# Tuning a nanobody against a Chloroflexota N-acetyltransferase

The starting design was a nanobody seated against a helix and a neighboring strand of its target, an N-acetyltransferase from Chloroflexota. All structures and binding effects described here were computed, and none was measured.

Target sequence: MTEEITLCLASADDATAIATLNLLFNEVDESADAIADRMSDPACVETVILAKTADKAIGFALVRVVPSVLYSTPHAELTELYVMDEYRQRGIASDLIAFAEQVAVQKGAGSILVQTGDDNLPALALYKKRGYEEYDLTLRKKLF

Starting nanobody: EVQLVESGGGLVQAGGSLRLSCVASGIRLGNSLMAWYRQPPGNERDWVATILDDEPNYADSVKGRFTVSRDNAKNTLYLQMNSLEPEDTATYYCWDVANRIWGQGTLVTVSS

Structure prediction before any mutation:
């Protein structure tokens, strides 16, 4: 049985599906209403891409594109990438990345960043296969 | 039964023009994210052009020479290729990114 999987740009109407995926992936219990409000905010700089069956969303990618004061092109980052376990190994994650890259290009970006742990070998292999390479060091400081 | 079928490839002299067509069946193209890629002999597929909600974007190597468009009445994506160079020699593929379907490709050979 082959289940058809399609990709689409999400809207605030998809907030329940996004909240469900966020809980599964990040273990973060944000309400659908809060997510819908953030997506509807004119200041929102993130685009959500969903991977869906006919019945449900089974994965997402989020891409952030923000303007730069100093450069003519914006900064782009793939901020989330998730596919439910039972749907992996079907090229869905690679296609979500491709969609996110085209969204970034459409918004004027010339490059896109992603962050992942150095021990996440499957993600590293996926990104390297798609042409991502080591670029800079990321440092984190807790502020509160 | 969903298919994308490219056509319009062939042999053309440098400086010439070709128009590629990608006809969809079993689905409607609508405003979905569609792309053209090309695979030069012995190389990987390279991005050429994308269209989303009638907003096109192009790789630097083809800007000003290639134009992507779609005609939803004919359920067809087009790539107009002008001022062709030998480096444009490749198999050209259309890709419906949203529906995750590739065409079979059409070969373009640009002779010097």
């Amino acid at each position: 049985m082959t289940e058809e999987i399609t990709l689409c740009l999400a809207s605030a109407d998809d907030a329940t599906a996004i909240a469900t995926l966020n809980l599964l992936f990040n273990e973060v219990d944000e309400s659908a209403d809060a997510i819908a409000d953030r997506m509807s905010d004119p200041a929102c700089v993130e685009t959500v891409i969903l991977a869906k069956t006919a019945d449900k969303a089974i994965g997402f990618a989020l891409v952030r594109v923000v303007p730069s004061v100093l450069y003519s092109t914006p900064h782009a980052e793939l901020t989330e990438l998730y596919v439910m376990d039972e749907y992996r190994q079907r090229g869905i994650a690679s296609d979500l990345i491709a969609f996110a890259e085209q969204v970034a290009v459409q918004k004027g970006a010339g490059s896109i960043l992603v962050q992942t742990g150095d021990d996440n070998l499957p993600a590293l292999a996926l990104y390297k296969k798609r042409g991502y390479e080591e670029y800079d060091l990321t440092l984190r400081k807790k502020l509160f | 039964e969903v298919q994308l079928v490219e056509s319009g490839g062939g042999l053309v002299q440098a400086g010439g023009s070709l128009r590629l067509s990608c006809v969809a069946s079993g689905i409607r193209l609508g405003n979905s994210l569609m792309a053209w890629y090309r695979q030069p002999p012995g190389n990987e597929r390279d991005w050429v052009a994308t269209i989303l909600d009638d907003e096109p974007n192009y790789a630097d190597s083809v800007k000003g020479r290639f134009t992507v468009s779609r005609d939803n009445a004919k359920n067809t994506l087009y790539l107009q290729m002008n001022s062709l160079e030998p480096e444009d020699t490749a198999t050209y593929y259309c890709w419906d990114v949203a529906n995750r379907i590739w065409g079979q490709g059409t070969l373009v050979t640009v002779s010097s």

Numbering runs sequentially along each chain, without an antibody scheme. Binder Leu33, Trp47, Thr50, Leu52, Asn57, Trp95 and Val97 covered the target helix from Ala98 to Gln106. In CDR3, binder Ala98 made a backbone hydrogen bond with the strand at target Leu7, while binder Arg100 formed a salt bridge with target Asp95.

## 1. Asn99 to His

Binder Asn99, in CDR3, only grazed target Ile5 and Thr6. With histidine there, the variant scored above the start and became the running best. His99 brushed the same residues plus target Glu4, contacts too light to explain the gain clearly.

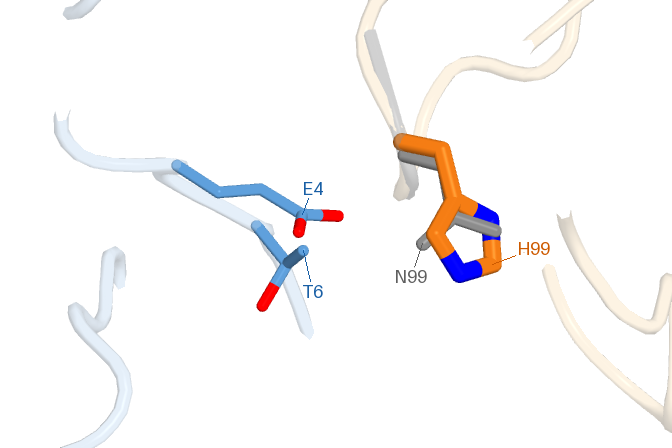
Asn99 to His near target Glu4 and Thr6, with the old side chain gray, the new one orange and target residues blue. These views use one predicted model apiece and draw its polar contacts as dashes; the discussion ignores those that don't recur across predictions.

## 2. Ala98 to Ile

Isoleucine replaced binder Ala98, the backbone partner of target Leu7. This variant ranked far worse and was dropped. It could not be placed reliably on the target, perhaps because a bulky, branched side chain kept the two backbones apart.

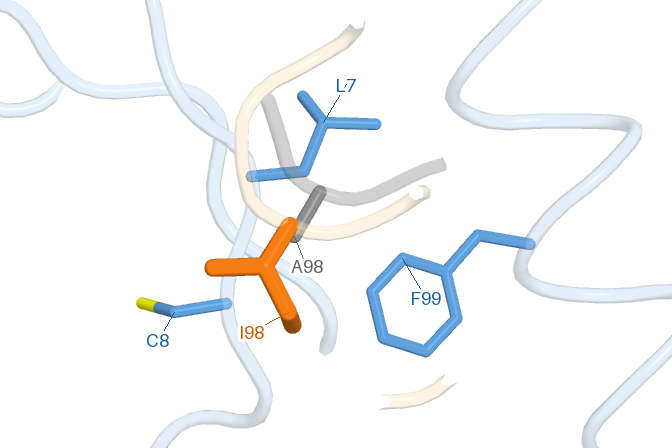
Binder Ala98 to Ile beside target Leu7, Cys8 and Phe99.

## 3. Ala98 to Trp and Arg100 to Asn

Two CDR3 residues changed together: Ala98, bonded to target Leu7, and Arg100, which paired with target Asp95, lay against Leu7 and Ile92, and hydrogen-bonded to the Arg90 backbone. The calculation strongly disfavored the pair. No dependable pose emerged, and this variant alone could not apportion the loss.

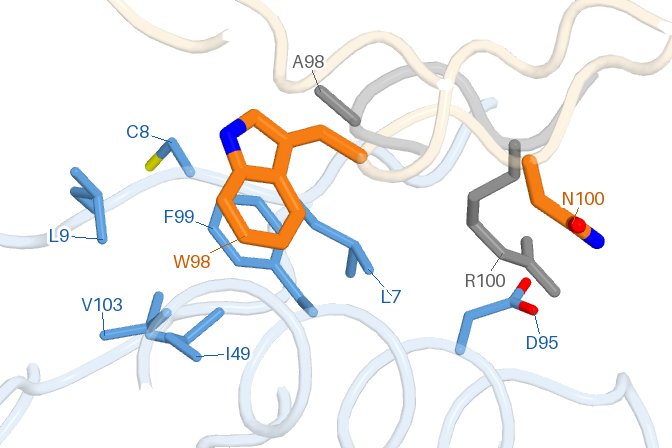
Binder Ala98 to Trp and Arg100 to Asn, overlaid on the earlier pose near target Leu7, Asp95 and Phe99.

## 4. Thr50 to Trp

In CDR2, binder Thr50 rested against target Gln102 and hydrogen-bonded to it. Tryptophan scored below the running best, and its binding mode was uncertain. Losing the hydroxyl and fitting a large ring into a close polar contact may both have hurt.

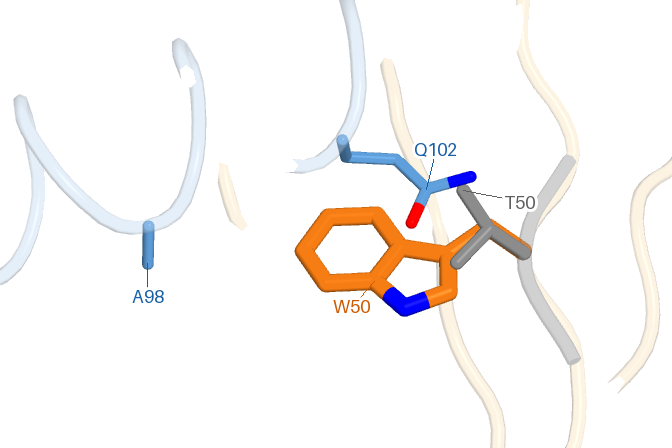
Thr50 to Trp with target Ala98 and Gln102.

## 5. Val97 to Phe

Binder Val97, in CDR3, touched the target helix at Phe99. Phenylalanine brought a predicted gain and joined His99 in the running best. The ring spanned target Ala98, Phe99 and Gln102, probably covering surface that valine could not reach. Elsewhere, binder Glu55 and Asn57 gained hydrogen bonds to target Gln106, while binder Trp95 lost contact with target Ala98.

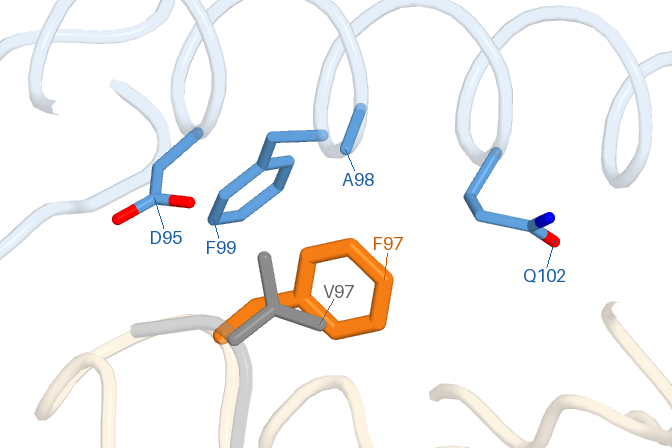
Val97 to Phe among target Asp95, Ala98, Phe99 and Gln102.

## 6. Arg100 to Lys

Besides its salt bridge and nonpolar contacts, binder Arg100 now hydrogen-bonded to the backbones of both target Ile5 and Arg90. Lysine caused a large predicted loss and left no trustworthy pose. Positive charge alone was apparently insufficient: arginine's flat guanidinium group can bridge several acceptors in a way that lysine's single amine cannot.

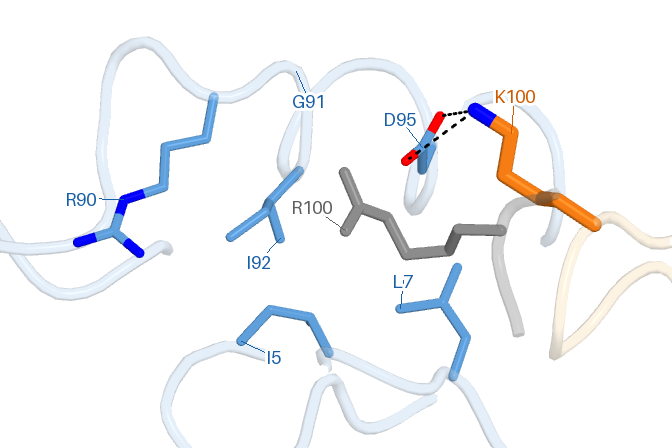
Arg100 to Lys near target Ile5, Arg90 and Asp95.

## 7. Phe97 to Thr

Threonine replaced binder Phe97, which lay across target Ala98, Phe99 and Gln102. The variant scored far below the running best, with no settled placement. A small polar side chain presumably could not supply the ring's broad hydrophobic contact.

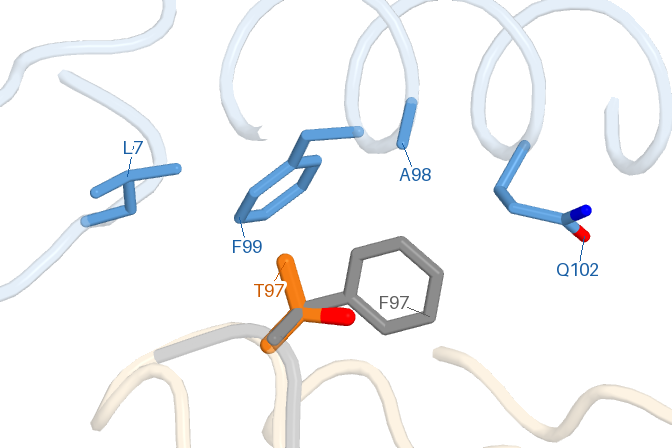
Phe97 to Thr with target Leu7, Ala98, Phe99 and Gln102.

## 8. Arg100 to Asn

This time asparagine came alone, replacing the binder arginine that linked target Ile5, Arg90 and Asp95. It ranked far worse, and the complex could not be modelled with confidence. Short, neutral asparagine probably could not span those partners. This substitution might therefore have sufficed for the loss in variant 3, leaving the effect of Trp98 unknown.

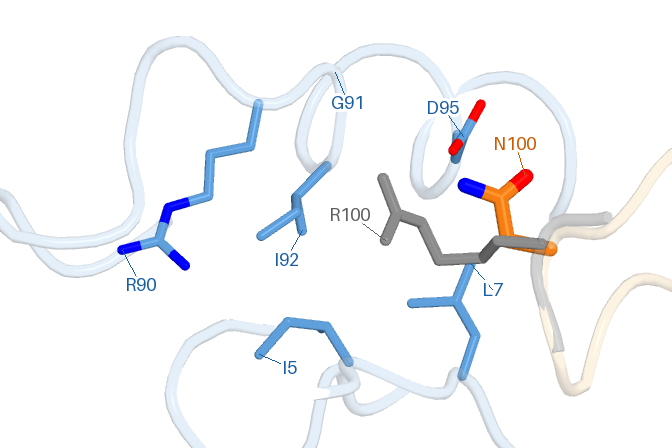
Arg100 to Asn, overlaid on the earlier pose near target Ile5, Arg90 and Asp95.

## 9. Met34 to Gln

Binder Met34, in CDR1, had no consistent contact with the target. Glutamine left the ranking essentially unchanged, so methionine stayed. Gln34 did not engage the target either. Binder Glu55 and Asn57 lost their contacts with target Gln106, suggesting that those particular interactions contributed little.

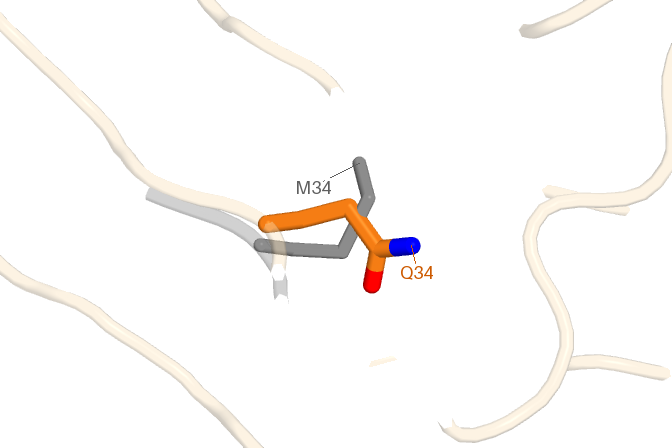
Met34 to Gln, with no target residue close enough to draw.

## 10. Ser32 to Val and Leu33 to Ala

In CDR1, binder Ser32 made no lasting target contact, while Leu33 leaned on target Phe99 and Gln102. The calculation favored the double substitution, and both changes entered the running best.

Val32 stayed off the interface, and Ala33 retained only target Phe99. Binder Leu52 gained contact with target Val103 and a backbone hydrogen bond to Gln106, as binder Glu55 and Asn57 each lost an interaction with that glutamine. Trimming position 33 may have let CDR2 settle differently, but neither substitution was tested alone.

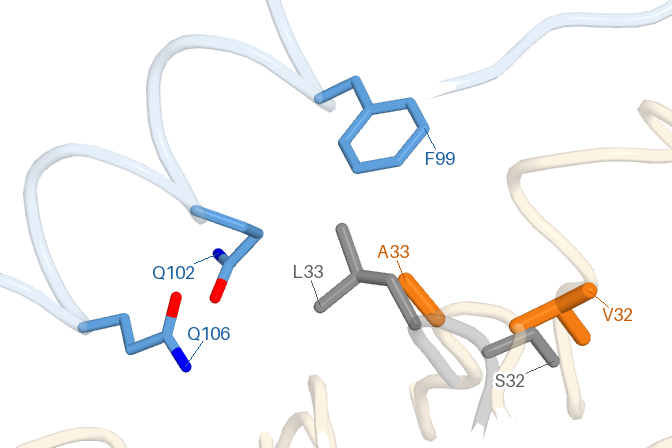
Ser32 to Val and Leu33 to Ala near target Phe99, Gln102 and Gln106.

## 11. Arg100 to Met

Binder Arg100 lay along target Leu7, Ile92 and Asp95 with its polar bonds intact. Methionine scored below it. Met100 nestled against target Ile5, Leu7 and Asp95 but made neither the salt bridge nor the hydrogen bonds, so it likely mimicked only arginine's nonpolar stem.

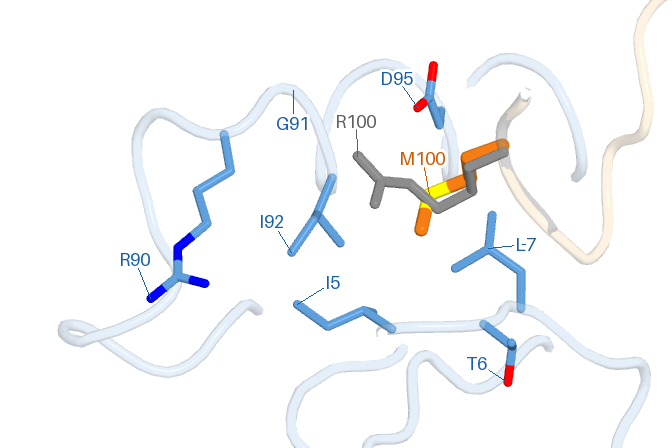
Arg100 to Met among target Ile5, Leu7, Ile92 and Asp95.

## 12. Arg100 to Tyr

Tyrosine took the place of binder Arg100 between target Asp95 and the Ile5 and Arg90 backbones. The predicted loss was large, and the pose was unresolved. A rigid, neutral ring with one hydroxyl seemed poorly matched to this cluster of acceptors.

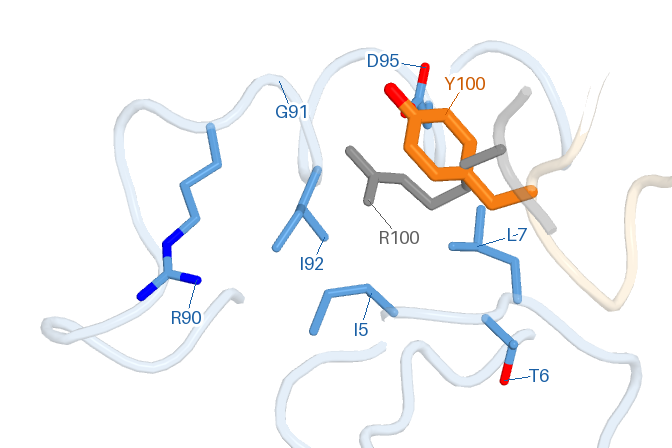
Arg100 to Tyr beside target Ile5, Leu7, Arg90 and Asp95.

## 13. Ala33 to Pro and Asn57 to Ala

Binder Ala33 contacted target Phe99, and binder Asn57, in CDR2, contacted target Val105. The variant scored about level with the running best and was not kept. Pro33 still met target Phe99, whereas Ala57 only skimmed target Val105 and Gln106. Both positions looked tolerant, although opposing effects could have cancelled.

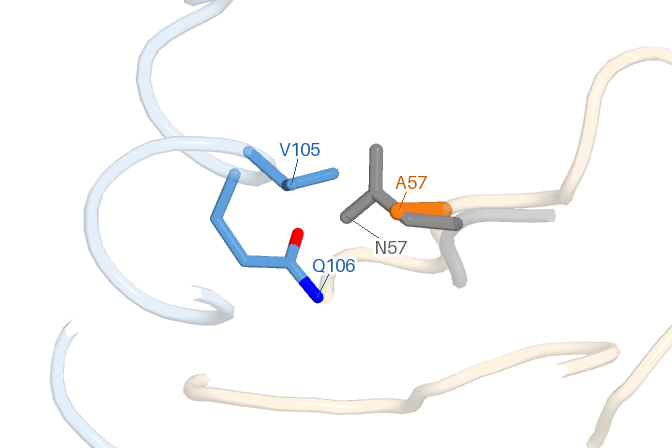
Asn57 to Ala near target Val105 and Gln106.

## 14. Ala98 to Gly

Glycine removed the methyl group from binder Ala98, which held target Leu7 through its backbone. The ranking hardly moved, and alanine was retained. The hydrogen bond survived, supporting the idea that this position worked through its main chain and mainly needed to stay small.

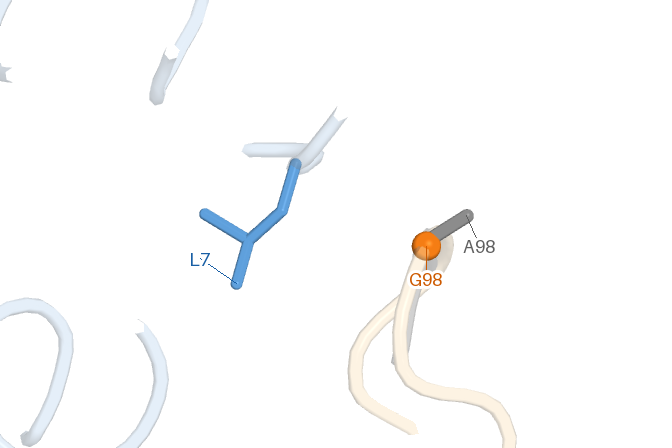
Binder Ala98 to Gly beside target Leu7.

## 15. Leu52 to Thr

Binder Leu52, in CDR2, sat against target Val103 and Gln106, with a backbone hydrogen bond to the latter. Threonine was disfavored by the calculation. It still touched target Gln106 but lost that bond and the Val103 contact, while binder Ala33 parted from target Phe99. Leucine's longer hydrophobic reach probably helped seat both loops.

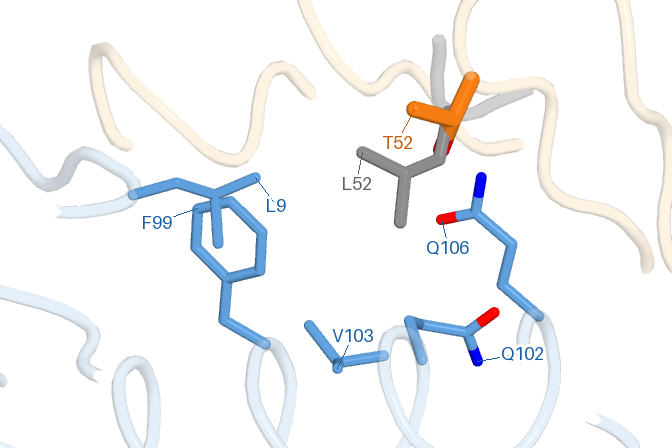
Leu52 to Thr with target Phe99, Val103 and Gln106.

## 16. Arg100 to Asp

Aspartate reversed the charge of binder Arg100, the salt-bridge partner of target Asp95. The variant ranked far below the running best and yielded no reliable complex. A short acidic side chain would be expected to repel target Asp95 and offer no donors to the nearby backbone carbonyls.

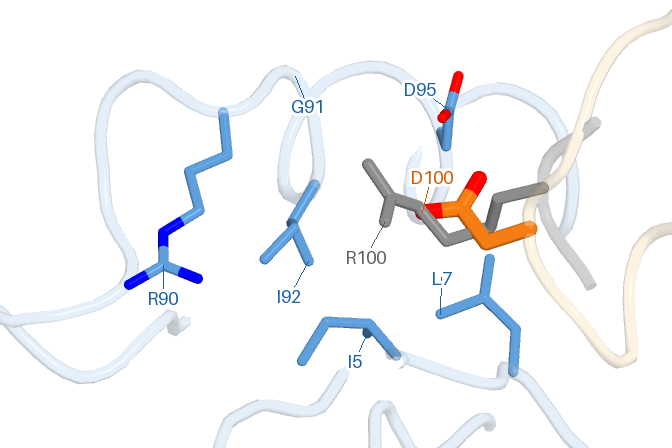
Arg100 to Asp near target Ile5, Arg90, Ile92 and Asp95.

## The final design and what the target wants

The best design overall was variant 10, which ranked far better than the start and had a confidently predicted interface. It carried Ser32 to Val, Leu33 to Ala, Val97 to Phe and Asn99 to His.

Final nanobody: EVQLVESGGGLVQAGGSLRLSCVASGIRLGNVAMAWYRQPPGNERDWVATILDDEPNYADSVKGRFTVSRDNAKNTLYLQMNSLEPEDTATYYCWDFAHRIWGQGTLVTVSS

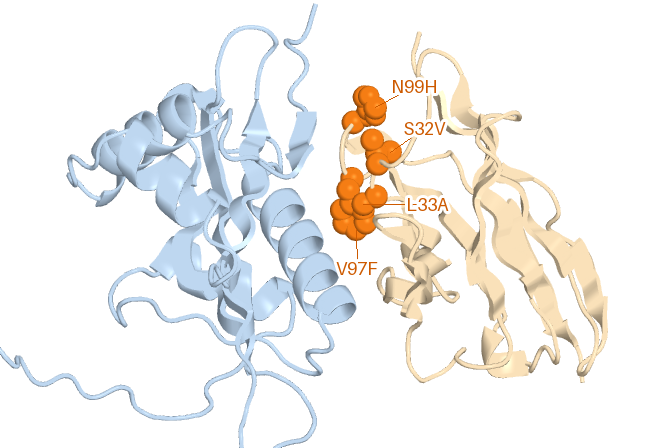
The final complex, with the target pale blue, the binder pale orange and side chains that differ from the start as orange spheres.

Above all, the predictions favored arginine at binder position 100, where it joined target Asp95 to the Ile5 and Arg90 backbones while covering Leu7 and Ile92. In the rest of CDR3, they favored phenylalanine at 97 against the target helix, a small residue at 98 for backbone pairing with target Leu7, and histidine over asparagine at 99.

Farther along the helix, they preferred a small hydrogen-bonding threonine at binder position 50, facing target Gln102, and a hydrophobic leucine at 52, reaching target Val103. Binder Val32 and Ala33 were favored as a pair, while positions 34 and 57 appeared more forgiving.

The calculations argued against adding bulk at binder positions 50 or 98, putting a small polar residue at 52 or 97, or replacing Arg100, even with lysine.